Designing a minibinder against the minor tail protein

Our target was the minor tail protein: MGFMSEYPKANVVSRALRRDAGIITTPRNLPGYHISGGGQYPVGIFVDLSDLDVEFPREDVRGAAALHDHLTAAGWVLEPISPDNPTSINVLKVPTKAERGL

The starting binder was: MKNMTEKEAIENVREGKEIYDKEHPDEELTIETLEAVIELSDAIAPLFEKYPFAREFHNQFQDELKDQLEELKAAAA

In silico complex, binder last:
Amino acid sequence: MGFMSEYPKANVVSRALRRDAGIITTPRNLPGYHISGGGQYPVGIFVDLSDLDVEFPREDVRGAAALHDHLTAAGWVLEPISPDNPTSINVLKVPTKAERGL
Amino acid sequence: MKNMTEKEAIENVREGKEIYDKEHPDEELTIETLEAVIELSDAIAPLFEKYPFAREFHNQFQDELKDQLEELKAAAA
């Protein structure tokens, strides 16, 4: 039984979201995809697609469930979406650029 | 730039992040380059001072850059 590895840090997840999903994360005072955590705890990706006067460019990825499916297909390792937190995704592992074949 | 709306200011921040990713792939990024990018980000920050959402968006970008710099420095040790 090995020691638990450190989880990817927020800046790693942020850059990988741009690479693999075309998502640019936003601060919590804007709608979009927010991240927090990393290192000792998994990064949480929080999806807030509420309306504001500000429009964000989007890919065909929508909501937490759709993003979860997309990232899993791209090789990310994610916790299953919890019914108690259906708009958030916890990241366990992000594939390297080499693993993605890019 | 003086007549930007908040929406346009936010899009300028987003475009800057996209340009950064294109120009500085992870495998080519050096500490010196990232320090220069951070210095540039500080120099342009005043453009966003009166746009509260764009300012916070730019601040988040700067925080990511600084975290990335710390990781590069740790890897180089």

Every structure and effect I describe was predicted by computer, and none was measured.

The first design changed the binder with E56D, F57V and E71A. E56 had rested against target P27 and N29, F57 against target I24, T26, P27 and L30, and E71 had touched target K9 and hydrogen-bonded to N11. With these mutations applied, predicted binding went down. No reliable bound structure emerged, but valine may have been too small to cover the phenylalanine's patch. We kept the starting binder.

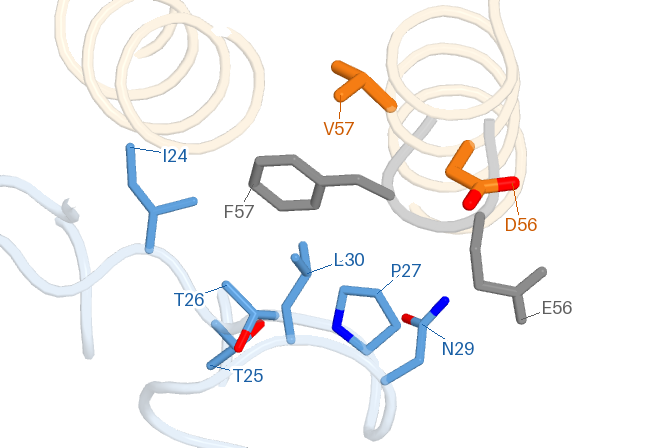
Binder F57V and E56D on the earlier pose near target I24, P27, N29 and L30, with old side chains gray, new ones orange and target residues blue. In every panel, a dashed line is a polar contact in that particular model; the text counts only contacts that most of the models share.

Next came I10R, D26S and E56F. Binder I10 had touched target L30 and V54, D26 had formed a salt bridge with target R15, and E56 had met target P27 and N29. Our model suggested that this set hindered recognition, and we left it behind. The binder's placement was uncertain, though a charge beside nonpolar residues or a lost salt bridge could have hurt.

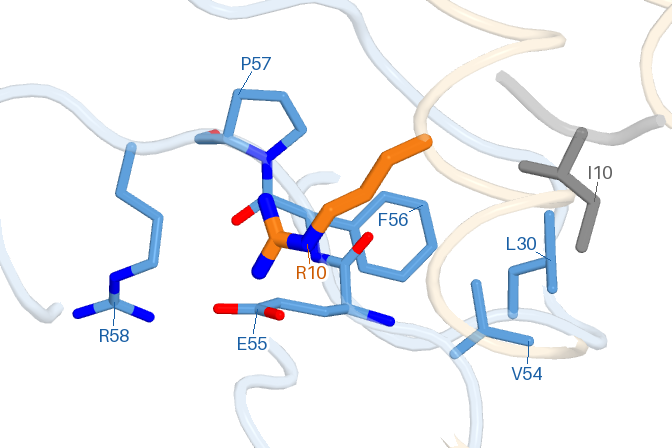
Binder I10R, overlaid on the earlier pose, near target L30, V54 and F56.

Then we had R14L, Q60E and Q68I. Binder R14 had leaned on target I24 and F56, Q60 had touched target P27 and hydrogen-bonded to the T26 backbone, and Q68 had grazed target N11 and R15. I'd call this a predicted loser against the start. With no dependable complex, I could not divide the blame.

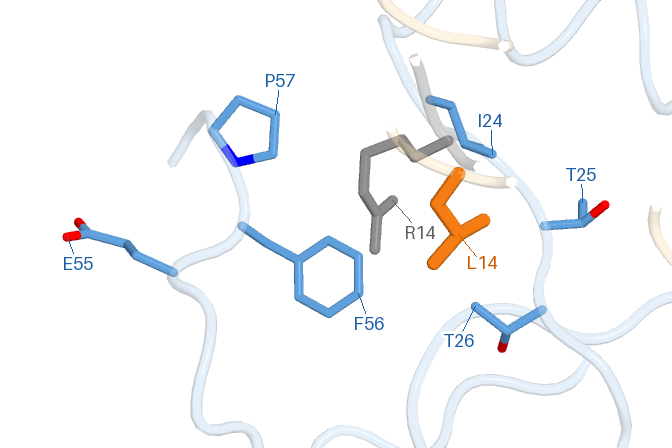
Binder R14L beside target I24 and F56.

P25E changed a binder loop proline that had only brushed target R15. Modeled alone, it appeared to impair binding and was dropped. The complex was uncertain, and so faint a contact explained little. Perhaps proline's rigidity had helped position the neighboring acidic side chains.

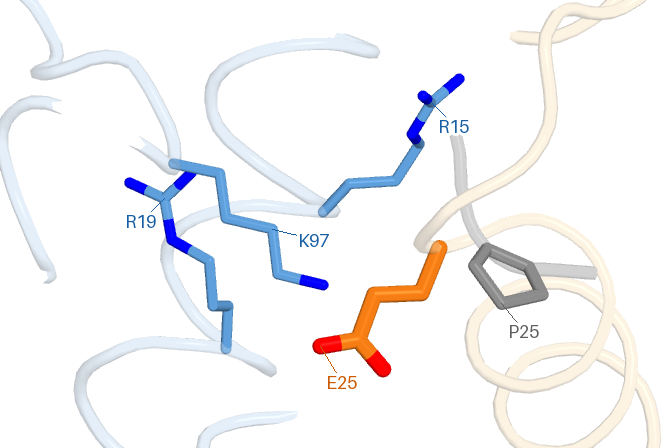
Binder P25E with target R15, R19 and K97.

P52S and Q68D altered the binder's third helix, where P52 had skimmed target N29, and Q68 target N11 and R15. When both were applied, computed binding fell below the start, with no trustworthy placement. Those marginal contacts offered no explanation, although aspartate generally supports a helix less well than glutamine.

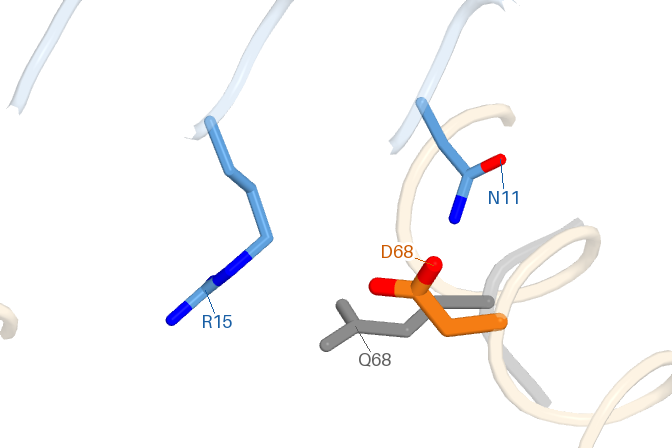
Binder Q68D, set on the earlier pose, near target N11 and R15.

Another design combined K17Q, Q60V and Q68F. Binder K17 had touched target I24 and hydrogen-bonded to the T25 backbone, close to the like charge of target R18. Binder Q60 had bonded to the target's T26 backbone, while Q68 made little contact. Our model suggested poorer recognition than for the start and settled on no clear complex. Valine's side chain cannot form hydrogen bonds, which may have contributed.

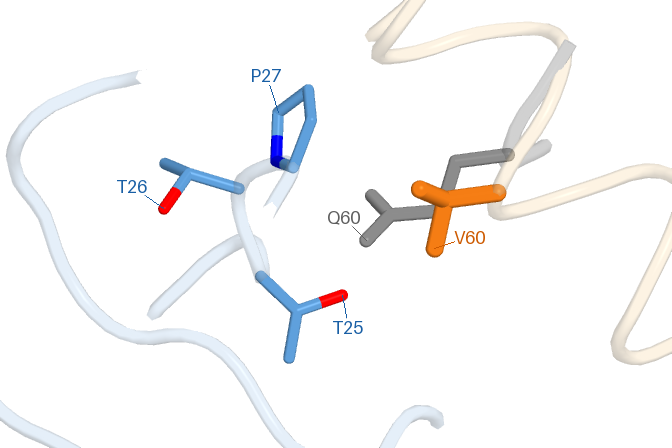
Binder Q60V against target T25, T26 and P27.

Q60E was then tried alone, at the binder glutamine that had lain against target T26 and P27. I'd call it a loser for predicted binding, so the start stayed. Lacking a reliable structure, I could only infer that glutamate kept glutamine's reach while bringing a negative charge, with no hydrogen to donate, toward the target backbone.

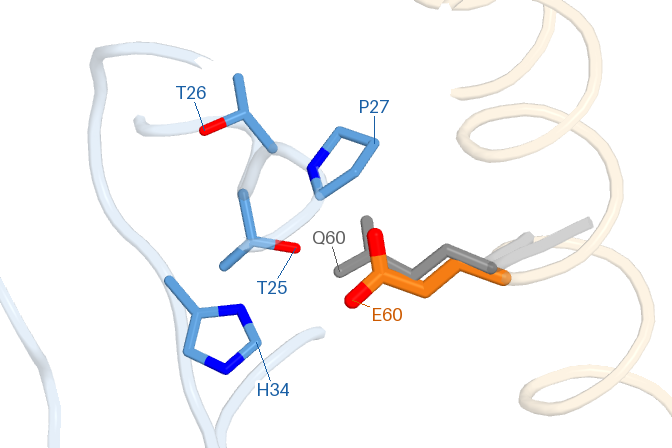
Binder Q60E with target T25, T26, P27 and H34.

K7Y, F53S and Q60F followed. Binder K7 had scarcely reached target D53, F53 had covered target N29 and L30, and Q60 had met target T26 and P27. Modeled together, they appeared to impair binding and were set aside. No convincing complex formed; a bulky ring at binder position 60 was one possible cause.

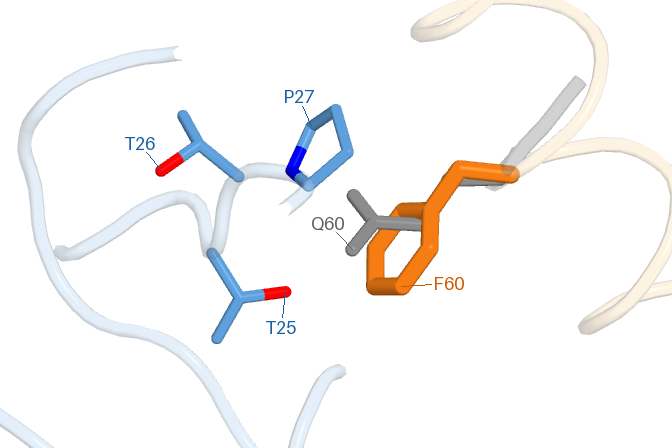
Binder Q60F beside target T25, T26 and P27.

E64D shortened a third-helix binder residue that had hydrogen-bonded to target S14 and formed a salt bridge with target R18. With it applied, predicted binding dropped below the start and the placement became doubtful. Since the charge was unchanged, I suspected that reaching both partners required glutamate's extra carbon.

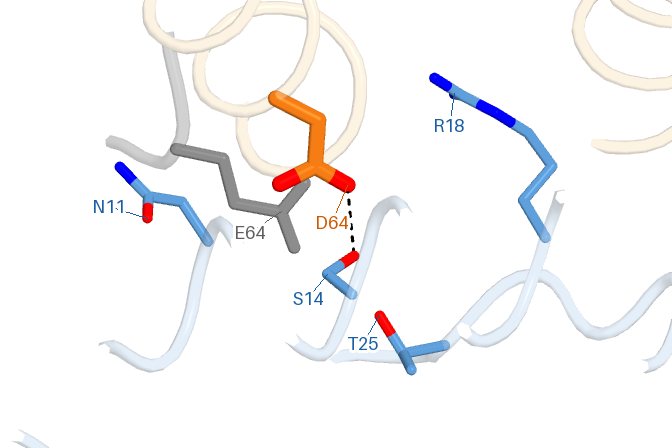
Binder E64D among target N11, S14 and R18.

Next were E27L and Q60R. Binder E27, in the loop, had paired with target K97, and Q60 with the target's T26 backbone. Our model suggested that the pair hindered recognition, and neither was kept. The geometry was unresolved, but removing an acid and adding a base plausibly suited this positively charged part of the target poorly.

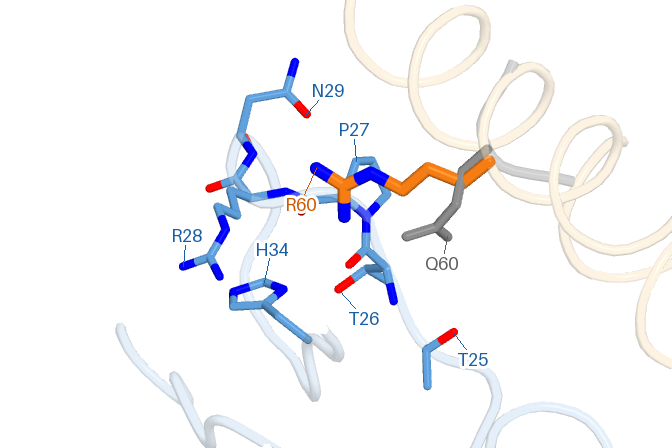
Binder Q60R, superimposed on the earlier pose, near target T26, P27 and R28.

Then came H24N, F57L and E71G. The backbone of binder H24 had hydrogen-bonded to target R15, F57 had covered the patch around target P27, and E71 had bonded to target N11. I'd call this a predicted loser relative to the start. It gave no firm structure, though reduced nonpolar coverage or a helix loosened by glycine could have been responsible.

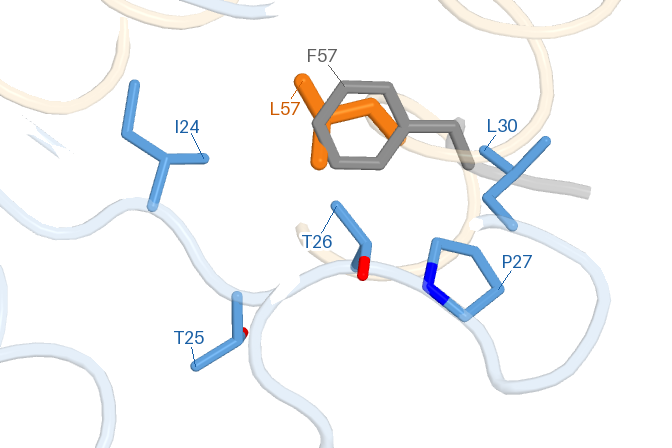
Binder F57L facing target I24, T26, P27 and L30.

R14L, D26Y and D67N changed binder residues that had met, respectively, target I24 and F56, target R15, and target N11. The modeled combination appeared to impair binding, leaving the start in place. No position on the target was convincing; losing acids near the target's basic helix may have mattered.

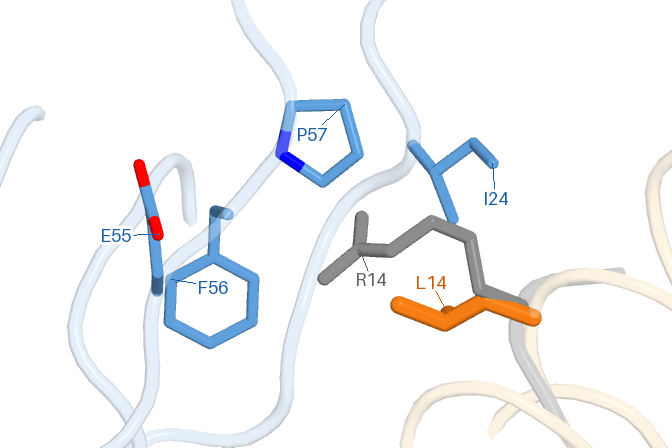
Binder R14L, laid over the earlier pose, near target I24 and F56.

E18Q and D21E lay in the binder's first helix, where E18 had touched target I24 and D21 had formed salt bridges with target R15 and R18. Once they were applied, expected binding went down, and both were discarded. The complex was uncertain. A longer acid might have fitted the arginines poorly, but neither mutation was isolated.

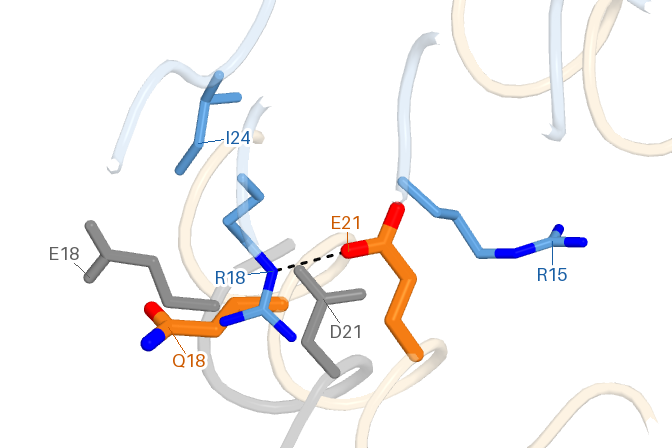
Binder D21E and E18Q with target R15, R18 and I24.

E18R reversed the charge of that same binder glutamate beside target I24. Our model suggested that it greatly enhanced recognition, making this the best design so far. The arginine still touched target I24. Elsewhere, binder E64 gained contact with target N11, and binder R14 lost target F56. These shifts did not explain so large a gain, though a better charge balance on the acid-rich binder might have contributed.

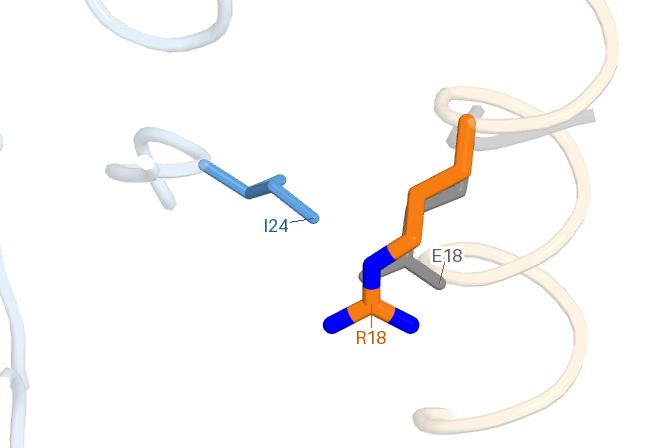
Binder E18R next to target I24.

Onto that design went K17Y and Q68H. Binder K17 had contacted target I24 and the T25 backbone near target R18, while Q68 had only grazed target N11 and R15. I'd call the pair a predicted winner, and both joined E18R. Binder Y17 lay against target R18 and I24, H68 against target R15, and Q60 now hydrogen-bonded to target T25. Binder Y20's contact and D21's salt bridge with target R15 were lost, as was I10's contact with target L30. Relieving charge repulsion and setting rings against arginines probably outweighed those losses, though I could credit neither mutation alone.

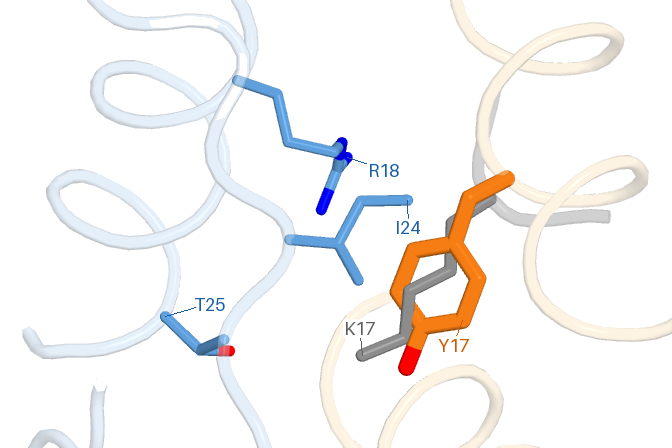
Binder K17Y with target R18, I24 and T25.

The next design added I10H, Q60H and E64D. By then binder I10 had no steady partner, Q60 bonded to target T25, and E64 engaged target N11, S14 and R18. With these applied, predicted binding fell far below the best design so far, which we kept. Binder H10 hardly reached the target, and H60 retained the hydrogen bonds while adding packing. Binder D64 held only the salt bridge, and binder R14 and R18 both lost target I24. As E64D had also hurt alone, the shortened acid was my main suspect.

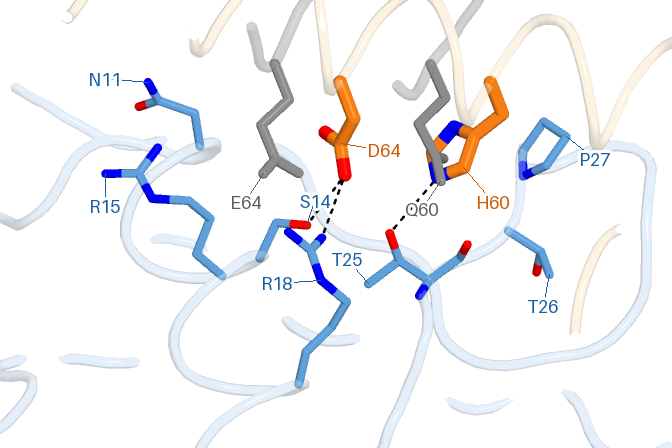
Binder Q60H and E64D near target N11, S14, R18, T25 and P27.

R14Y and F57L were tried on the same background, where binder R14 had touched target I24, and F57 target T26, P27 and L30. As modeled, they appeared to impair binding severely and were not retained. Binder Y14 still met target I24, but L57 reached only target T26, and binder R18 lost target I24. Leucine probably covered too little surface, consistent with the earlier replacements of F57, although R14Y may have shared the blame.

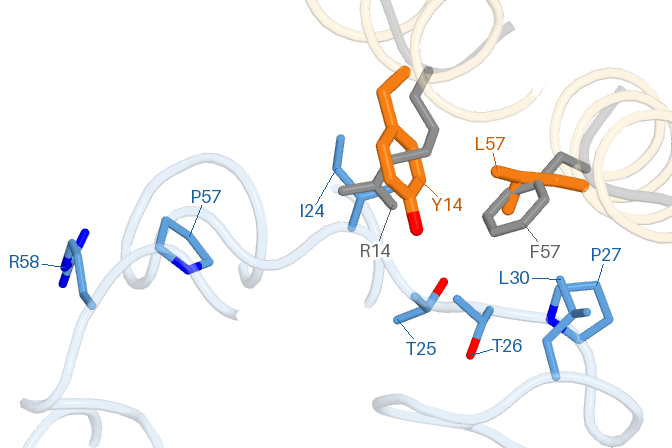
Binder F57L and R14Y with target I24, T26, P27 and L30.

Then we had E49L, F53G and Q60D. Binder E49, in the second helix, had no steady target contact, F53 had rested on target L30, and Q60 had hydrogen-bonded to target T25. Our model suggested that the set enhanced recognition, and all three were kept. Binder L49 remained without a steady partner, G53 only brushed the target, and D60 traded the hydrogen bonds for contact with target P27. The backbone of binder P52 now hydrogen-bonded to target N29, which E56 also touched, and I10 regained target L30. Binder R18 and E27 lost packing against target I24 and K97, respectively. Removing the ring may have let the helix approach target N29, but the mutations' separate effects remained unknown.

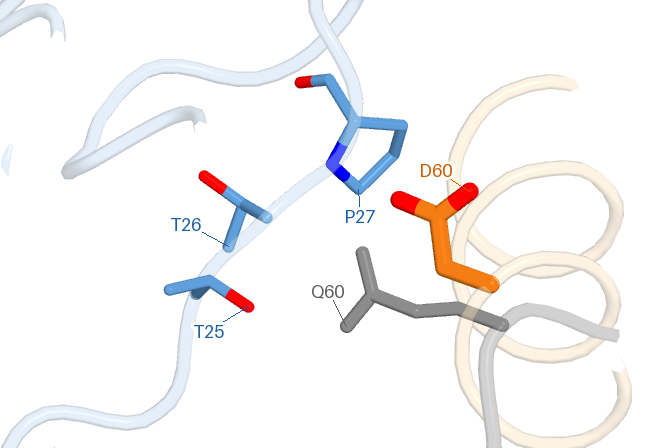
Binder Q60D beside target T25, T26 and P27.

That design was the best overall, predicted to bind far better than the start. It carried K17Y, E18R, E49L, F53G, Q60D and Q68H: MKNMTEKEAIENVREGYRIYDKEHPDEELTIETLEAVIELSDAIAPLFLKYPGAREFHNDFQDELKDHLEELKAAAA

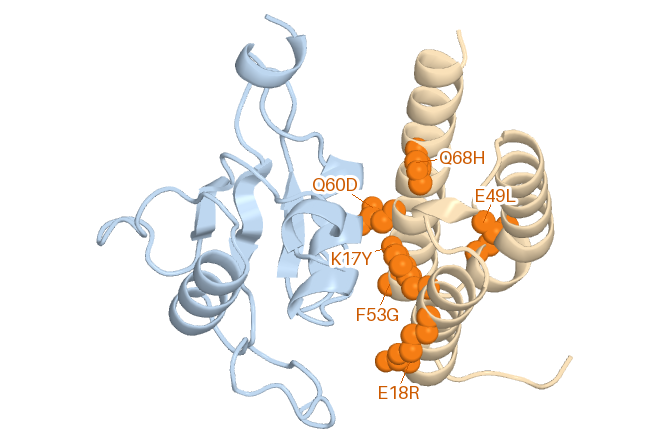
The whole final complex, with the target pale blue, the binder pale orange and side chains differing from the start as orange spheres.

So what did this target want? Around its basic residues, the predictions favored acids on the binder: D21 and E64 for target R18, D26 for target R15, and E27 for target K97, with D67 and E71 meeting target N11. They also favored rings against those arginines, binder Y17 and H68, tested as a pair. Along the target loop from I24 to L30, they favored a large aromatic side chain at binder position 57, supported by I10, R14, E56 and the backbone of P52. Arginine at binder position 18 gave the clearest single gain, for reasons the contacts left open.

The predictions argued against shortening binder E64, replacing P25 with glutamate or putting glutamate at position 60, although the shorter aspartate was accepted there alongside G53 and L49. Every design that shrank binder F57 also fared worse, always with other mutations present, so the predictions favored keeping that ring.